# Reading a minibinder interface, one candidate at a time

The target is an immunoglobulin V-set domain-containing protein from Boreoeutheria.

Target sequence: MESLSAPSHRGLVPWQGLLLAASLLTFWSLPTTAQLTIESVPPNAAEGKDVLLRVHNLPGDLRGYTWYKGEIVDSNHKIVSYVIDTQKITPGPAYSDRETIYPNGSLLFQNVTLKDTGYYTLLATDKNFQSKPVTGQLHVYRE

Starting binder: SKDKEEKKEEIKKKMKERLKKRYEKRVKILEKTFEKALKDAGDDDKDEIKKIKKKALKALDSEHDFMVEFMFAVVDDLFDD

Predicted starting complex, target first:
């Protein structure tokens, strides 16, 4: 006897677990961090030049920032973090001595190489220690 | 001074331990959620659920790392001359 209140298709149950896990990770996310965007300046950079990953729509109640190389938040790929309250800067395993983080969260790459092409993820953390990642892109070309 | 530095490090150690307990509790909740999802899933969906779990655990770990960094920065600032 099948119950109408129980799912009979196994494909729908994994989505319930995903939704619960996503809620656990993101239920404290600020709506304004969802609007935060990253702009590469310049949009396409020649090898050897400087590039700024500029942050737009920064909310006013942040505690700090962490930048990661890649599309996901992964501690092994942390570049640098900044604690706003103290202005403390902390390099991570992916720091290359060519990056500078600013108080508004923007990240400057000096003397870019072709290997710098790729995605970079900013994790902005609010006063309640809630955060949402935002991913930007940097493109380096050889002239 | 030396006594000030020892007190600072003691505070950081105790706060780090408290944050670790918070982190471990959240990991346990997340793992129970995914354990239930995997138990109910068809075989075709299990690999995707595991990938999502891995990403969620990495996000939780990274959030914890920032909380520790923030706490260390605040404690350092309180003890600076």
């Amino acid at each position: 006897m099948e119950s109408l209140s129980a799912p009979s298709h196994r494909g729908l149950v994994p989505w319930q677990g995903l939704l619960l896990a996503a809620s656990l990770l993101t239920f404290w996310s600020l709506p304004t961090t969802a609007q935060l965007t990253i702009e590469s300046v310049p949009p396409n950079a020649a090898e050897g030049k400087d590039v700024l990953l500029r942050v737009h729509n920064l909310p006013g109640d942040l505690r700090g920032y962490t930048w990661y190389k890649g599309e996901i938040v992964d501690s092994n790929h942390k570049i640098v973090s900044y604690v706003i309250d103290t202005q403390k800067i902390t390099p991570g395993p992916a720091y290359s001595d060519r990056e500078t983080i600013y108080p508004n969260g923007s990240l400057l790459f000096q003397n870019v190489t072709l290997k710098d092409t790729g995605y970079y993820t900013l994790l902005a953390t609010d006063k309640n220690f809630q955060s949402k990642p935002v991913t930007g892109q940097l493109h380096v070309y050889r002239e | 001074s030396k006594d000030k530095e020892e007190k600072k490090e003691e505070i950081k150690k105790k706060m780090k331990e408290r944050l670790k307990k918070r982190y471990e509790k959240r990991v346990k909740i997340l793992e129970k959620t995914f354990e239930k999802a995997l138990k109910d899933a068809g075989d075709d969906d299990k690999d995707e659920i595991k990938k999502i779990k891995k990403k969620a655990l990495k996000a939780l770990d990274s959030e914890h790392d920032f909380m520790v960094e923030f706490m260390f920065a605040v404690v350092d600032d309180l003890f600076d001359d």

All the structures and binding outcomes here come from computation, and none has been measured.

## The binder's two helices and their connecting loop

Q: Does L30I/E69A/V74I enhance predicted binding to the target?

A: No, it reduces predicted binding. The mutations reshape a hydrophobic side chain in the binder's first helix, and remove a charge and enlarge a valine in its second. Neither design can be placed reliably on the target, so contacts offer no explanation. The starting binder remains the baseline, the best design so far.

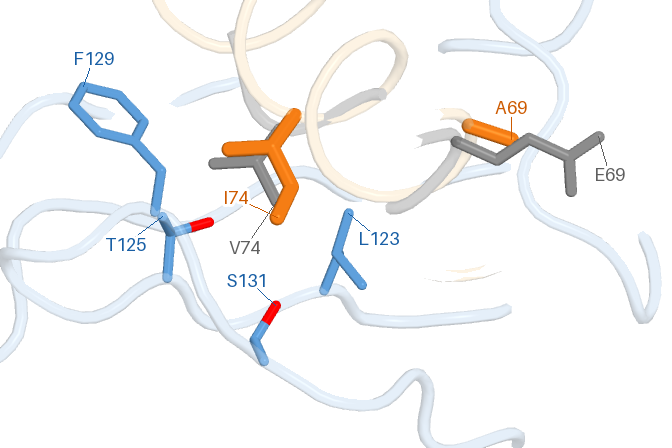
V74I and E69A near target Leu123, Thr125 and Phe129, with the old binder overlaid on the new pose, old side chains gray, new ones orange and target residues blue. Here and below, any dashes link polar atoms that lie close in one sampled model; the description keeps to bonds found in a majority of the models.

Q: Would you expect T33N/L60F/A73P to favor or disfavor binding?

A: It is predicted to disfavor binding, and the baseline stays. Proline lacks a backbone amide hydrogen and may disrupt the binder's second helix, but with three mutations and no dependable complex, that is conjecture.

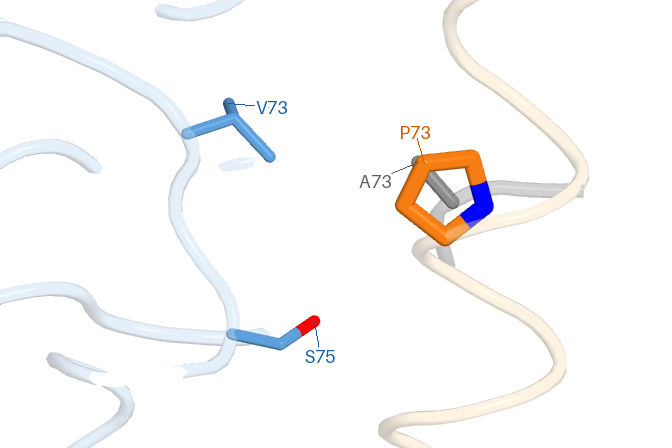
A73P with target Val73 and Ser75, the old binder overlaid on the new pose.

Q: Might E48G/I49A/F66L make this a weaker binder in the model?

A: Yes, it is modelled as weaker, and is set aside. All three mutations shrink side chains in the second helix, and glycine tends to loosen helices. The binding arrangement is still uncertain, leaving the cause open.

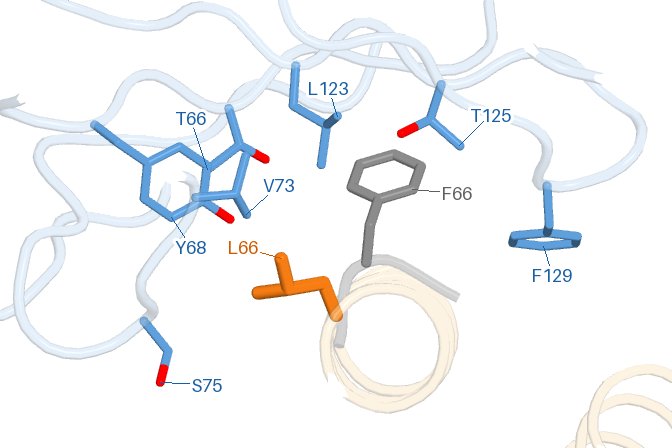
F66L with target Thr66, Tyr68, Leu123 and Thr125.

Q: How does L30R/D40T/A41V change predicted affinity?

A: It probably raises it greatly, and the model now gives a well-defined complex. Binder Thr40, at the end of the first helix, rests against target Val13, which binder Val41 in the loop just grazes. Binder Arg30 has no consistent partner. Replacing an aspartate may suit this hydrophobic stretch of the target's N-terminal helix, though no mutation can be credited alone. All three enter the baseline.

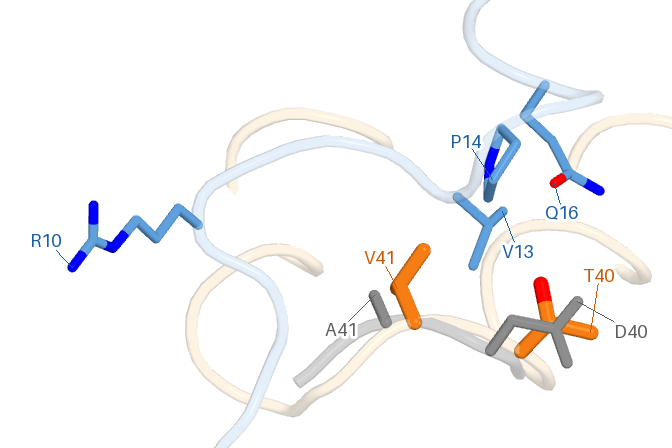
D40T and A41V beside target Arg10, Val13, Pro14 and Gln16.

## Along the second helix

Q: May I ask whether F70I is predicted to bind less or more avidly than the baseline?

A: Far more avidly, by prediction, and it is carried forward. Binder Phe70 lies against target Arg63, Val83, Asp85 and Phe129. Isoleucine keeps three of these partners and exchanges Asp85 for Thr125.

Elsewhere, binder Arg22 gains a hydrogen bond to the backbone of target Phe129, and binder Ser62 settles against target Val73 and Asp74. Binder Lys58, Asp61 and Phe66 lose their links to target Asp74, Ser75 and Arg63, respectively. This single mutation accounts for the improvement, plausibly because a smaller, branched side chain lets the helix sit better on the target's strands.

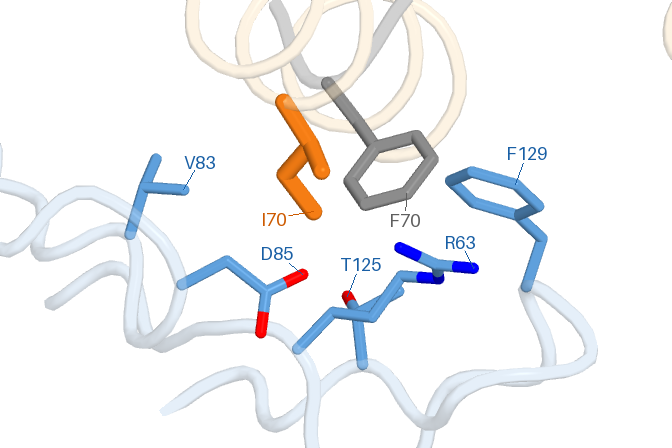
F70I among target Arg63, Val83, Asp85, Thr125 and Phe129.

Q: Is it true that K55R/A59Q/D77L would leave predicted binding unaffected?

A: Yes, the prediction is essentially unaffected, so the baseline stands. Binder positions 55 and 77 still meet target Ile72 and Thr86, respectively, while binder Gln59 engages target Val73 more fully than alanine does. Binder Ala73 gains target Thr86, and binder Thr33 loses target Leu20. These positions may be tolerant, or the effects may cancel.

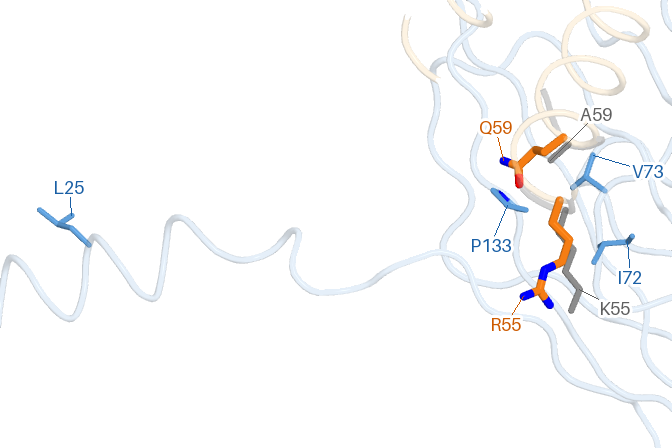
K55R and A59Q near target Leu25, Ile72 and Val73.

Q: Does D45N enhance binding in the model?

A: No, modelled binding is about the same, and the mutation is not kept. Binder Asp45 only brushes target Pro14, and asparagine makes no lasting contact. Binder Arg30, Thr33 and Val41 also lose their packing against target Leu24, Leu20 and Pro14, respectively. Neither the charge nor those contacts seem essential.

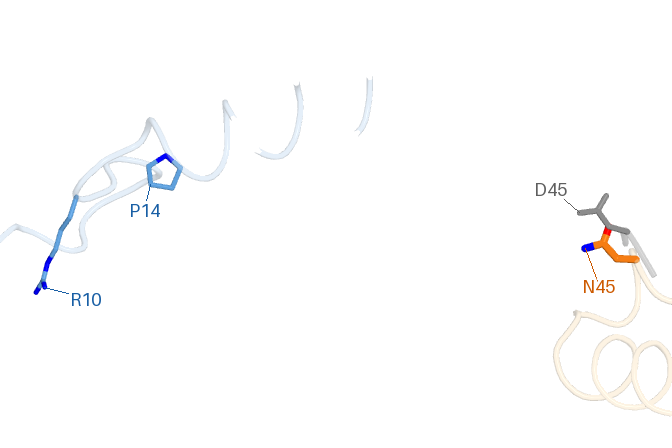
D45N near target Arg10 and Pro14.

Q: Would you expect E48Y/A59M/E69L to favor or disfavor binding?

A: It is predicted to do neither, leaving the baseline in place. Binder Tyr48 keeps glutamate's contact with target Leu18, and binder Met59 reaches target Trp28, Ile72 and Val73. Binder Leu69 rests on target Thr90, giving up glutamate's salt bridge to target Lys78 and hydrogen bonds to Ser81 and Thr90. Added packing, along with new hydrogen bonds from binder Thr40 and Glu63, may offset that loss.

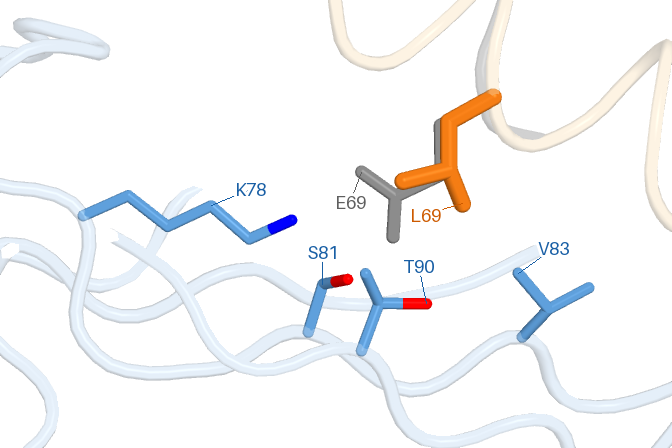
E69L among target Lys78, Ser81, Val83 and Thr90.

## The target's strands and the loop around its Ser75

Q: Could you tell me whether D44N/E63R/V74F is predicted to make a weaker binder?

A: Yes, a much weaker one in the model, and it is dropped. Binder position 44 stays out of contact, and position 74 stays marginal. Binder Glu63 lies against target Leu123 and Ser131, whereas arginine meets Leu123 and Trp28. The hydrogen bond from binder Arg22 to target Phe129 also disappears. A longer, oppositely charged residue at 63 may fit poorly, but its effect is not isolated.

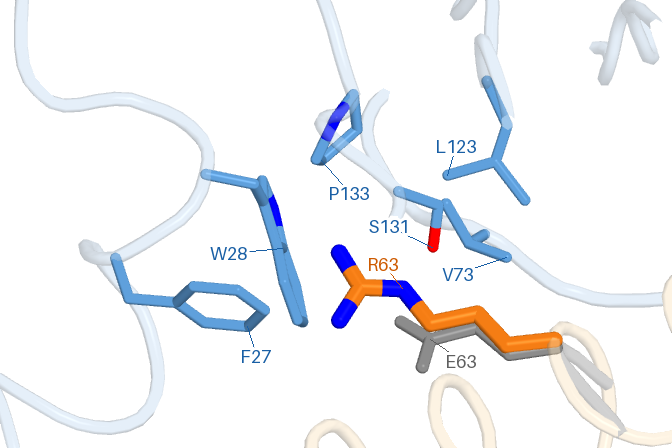
E63R near target Trp28, Leu123 and Ser131.

Q: How does S62N change computed affinity?

A: It probably lowers it sharply, and the computed complex becomes unreliable. Binder Ser62 nestles against the target loop of Val73, Asp74 and Ser75, hydrogen bonding to both the backbone and side chain of Ser75. Asparagine is polar too, but is presumably too large or differently shaped to replace that hydroxyl. The baseline keeps serine.

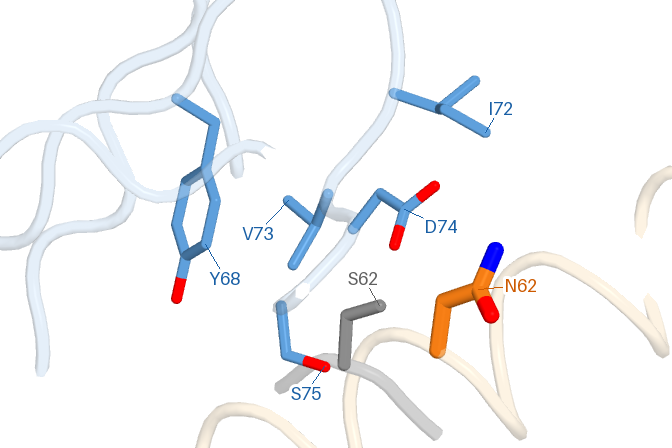
S62N beside target Val73, Asp74 and Ser75.

Q: Is R26L/E63Q/F66Q expected to bind less or more avidly than the baseline?

A: Far less avidly, the model predicts, and the candidate is discarded with no clear placement. In the baseline, binder Arg26 has no stable partner and Glu63 touches the target's strands. Binder Phe66 covers target Gly64, Tyr65, Thr66, Ser81 and Thr125. Exchanging that broad ring for a flexible amide is a plausible cause, though the other mutations may contribute.

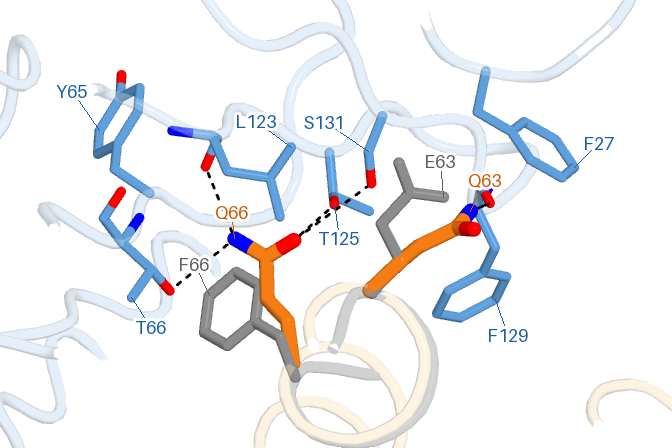
F66Q and E63Q near target Tyr65, Thr66, Leu123 and Thr125.

Q: Is it true that K25R/R30A/S62D would leave modelled binding unaffected?

A: No, modelled binding drops steeply, no dependable complex remains, and the baseline holds. Binder Lys25 has no regular contact to lose, while binder Arg30 leans on target Leu24. Aspartate at binder position 62, like asparagine, is bulkier than serine, and it would also bring negative charge beside target Asp74. This fits a need for a small hydroxyl-bearing residue there.

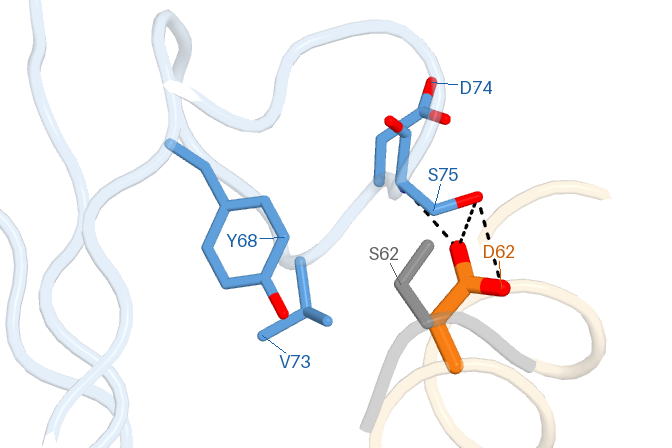
S62D with target Tyr68, Val73, Asp74 and Ser75.

Q: Does R30F/K55I/E63Y enhance predicted binding?

A: No, it greatly reduces predicted binding and is not retained. The binder adopts a different pose, in which its positions 30 and 55 lose target Leu24 and Ile72. Binder Tyr63 merely skims target Trp28, Leu30 and Lys132, away from glutamate's former partners. Added hydrophobic surface seems of little use without a matching surface to bury it against.

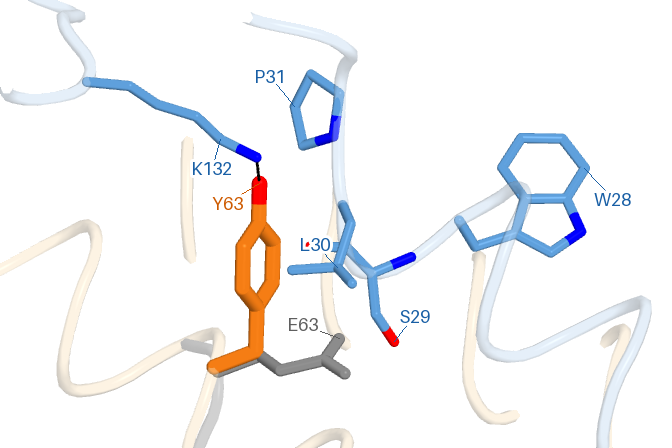
E63Y with target Trp28, Leu30 and Lys132, the old binder overlaid on the new pose.

## From the target's N-terminal helix across its sheet

Q: Would you expect V41I/D45R/E69N to favor or disfavor binding?

A: It strongly disfavors predicted binding, the placement becomes uncertain, and the baseline is unchanged. Binder Val41 fits against target Pro14 and Gly17, where isoleucine could be crowded, and arginine at binder position 45 might repel target Arg10. Binder Glu69's salt bridge is removed too, but the candidate containing E69L tolerates that, so it may not be the whole explanation.

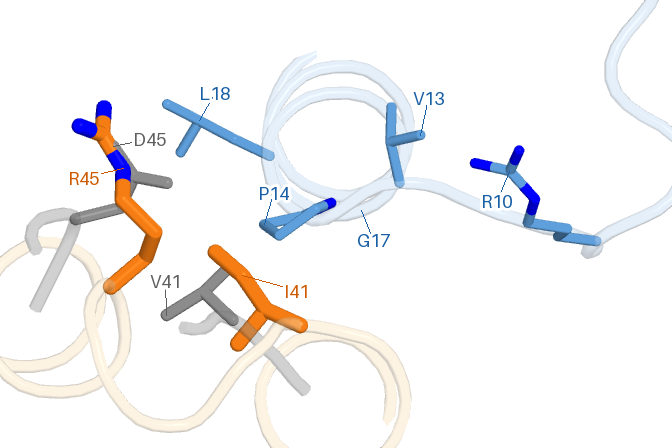
V41I and D45R near target Arg10, Pro14 and Gly17.

Q: Might E48L/F66L/D77T make this a weaker binder in the model?

A: Yes, it is modelled as far weaker, with no settled position, and is left behind. Binder Glu48 and Asp77 contact target Leu18 and Thr86, respectively, yet both have been replaced in candidates that match the baseline. Suspicion therefore falls on binder position 66, where leucine preserves hydrophobicity but may not cover the strands as a flat ring does.

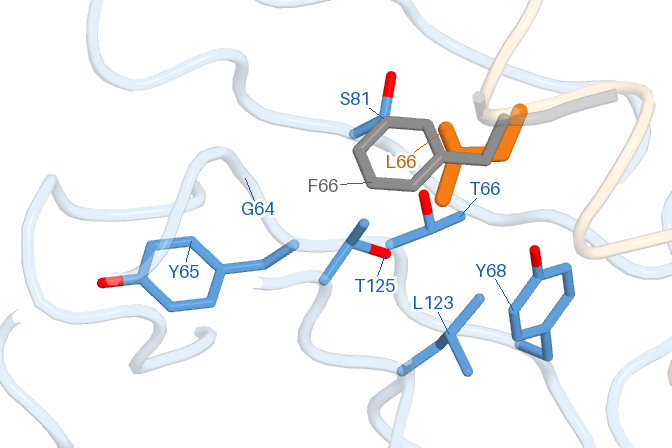
F66L overlaid on the earlier pose, with target Gly64, Tyr65, Thr66, Ser81 and Thr125.

Q: How does T33V/S62N/F66Q change predicted affinity?

A: It probably lowers it greatly, and with no reliable complex predicted, the baseline stays. Binder Thr33 touches target Leu20 and Leu24, and valine is similar in size. The other mutations remove the hydroxyl at the target's loop and the ring on its strands. S62N alone causes a large predicted loss, so this says little about its companions.

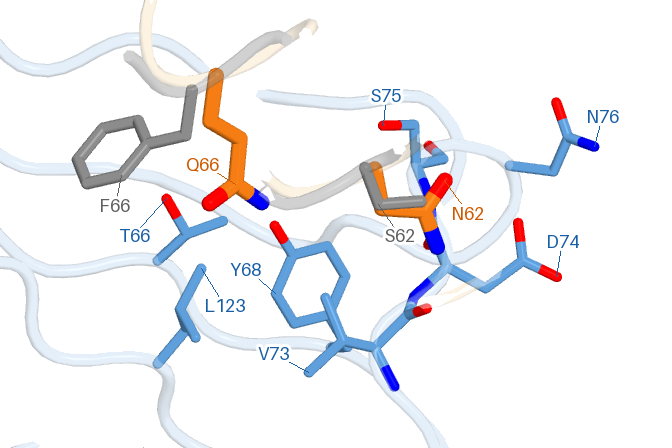
F66Q and S62N overlaid on the earlier pose, with target Thr66, Val73, Asp74 and Ser75.

Q: May I ask whether R22I/A37L/L78E is predicted to bind less or more avidly than the baseline?

A: More avidly, by prediction, and all three mutations are carried forward. Binder Ala37 scarcely reaches target Gly17, whereas leucine lies against Gly17 and Ala21, small residues that leave room on the target helix. Binder Ile22 gives up arginine's hydrogen bond to the backbone of target Phe129, but binder Arg26 takes it over and binder Leu19 packs against the same residue. Binder position 78 has no consistent contact either way. Better filling by Leu37 is an attractive explanation, though untested alone.

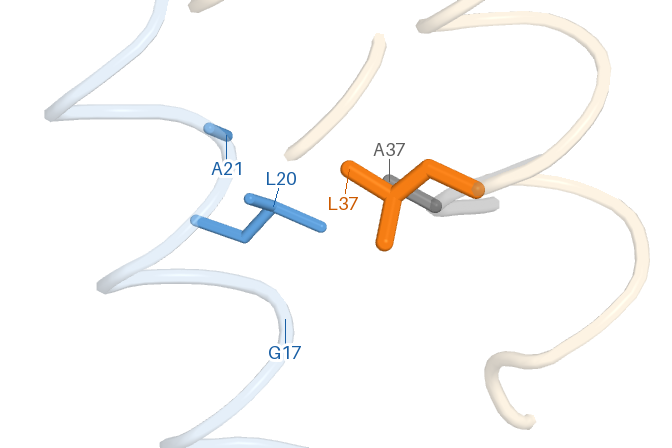
A37L beside target Gly17, Leu20 and Ala21.

## Around target Ser131 and Lys88

Q: Is it true that D45N/E63Q/A73E would leave computed binding unaffected?

A: No, computed binding drops, and the baseline remains. Binder Gln63 adds target Ser131 to its Leu123 contact, and binder Glu73 keeps target Val83 while forming a salt bridge with target Lys88. Meanwhile, binder Asn45 loses target Pro14, binder Arg30 its hydrogen bond to target Leu24, and binder Phe34 its packing against target Ala21. These losses along the target helix may outweigh the gains.

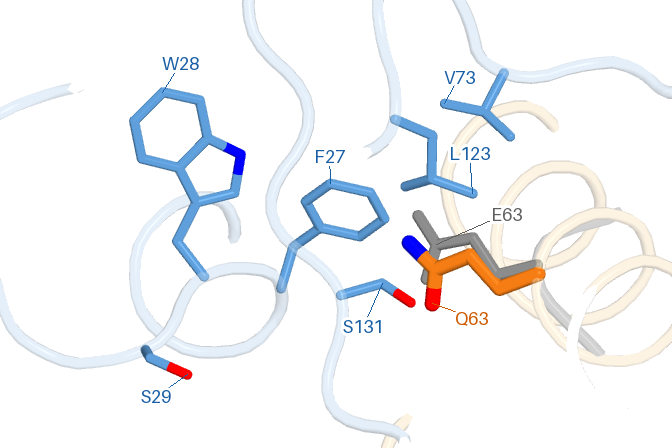
E63Q near target Trp28, Leu123 and Ser131.

Q: Does E63Q/A73E/V74T enhance predicted binding?

A: No, it reduces predicted binding and is not adopted. Binder Gln63 gains a hydrogen bond to target Ser131, binder Glu73 again pairs with target Lys88, and binder position 74 remains peripheral. The contacts do not explain the decline. E63Q and A73E appear in both this candidate and the previous one, so perhaps their new interactions fail to repay the cost of shedding water.

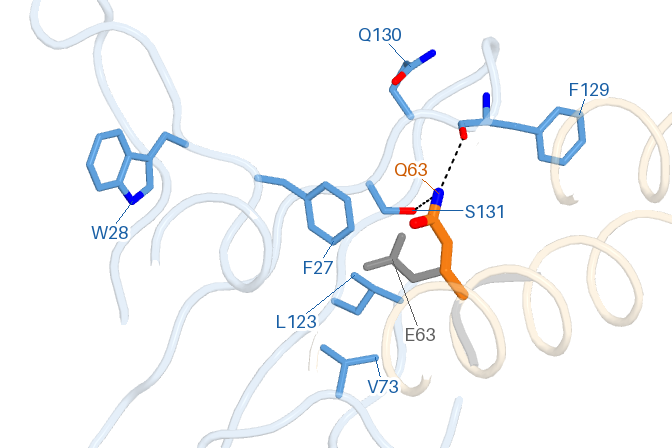
E63Q with target Leu123, Phe129 and Ser131.

## The whole interface

The best design carries R22I/L30R/A37L/D40T/A41V/F70I/L78E. It is predicted to bind far better than the starting binder, with a confidently modelled interface.

Final sequence: SKDKEEKKEEIKKKMKERLKKIYEKRVKIREKTFEKLLKTVGDDDKDEIKKIKKKALKALDSEHDFMVEIMFAVVDDEFDD

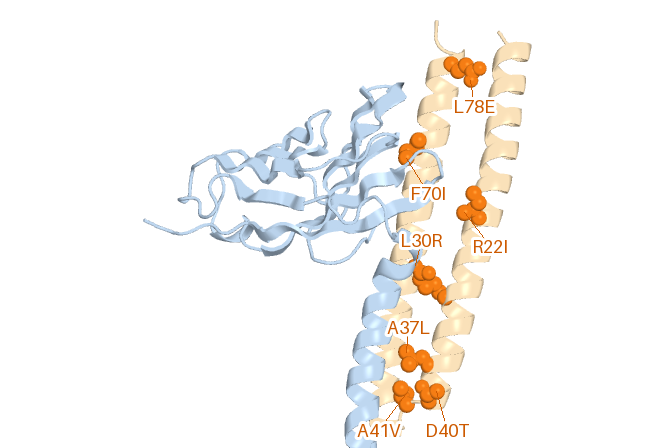
The final complex, with the target pale blue, the binder pale orange and side chains that differ from the start as orange spheres.

The predictions favor a binder that engages the target's strands, neighboring loop and N-terminal helix together. On the binder's second helix, they favor a small hydroxyl at Ser62 for target Ser75, an aromatic ring at Phe66 across the strands, and a compact, branched hydrophobe at Ile70 against target Val83 and Thr125. Single mutations support the choices at 62 and 70, while the case for 66 rests on combinations. Binder Glu69 pairs with target Lys78, though it appears replaceable in some settings.

On the binder's first helix, the favored design sets hydrophobic Phe34 and Leu37 against the target helix around Ala21, followed by uncharged Thr40 and Val41 at the turn into the loop. It also offers an arginine to the backbone of target Phe129.

The predictions argue against asparagine or aspartate at binder position 62, losing the ring at 66 and restoring phenylalanine at 70. They also suggest caution with binder Glu63, since every candidate replacing it fares worse, though always alongside other mutations. An extra salt bridge or hydrogen bond does not by itself ensure better predicted binding.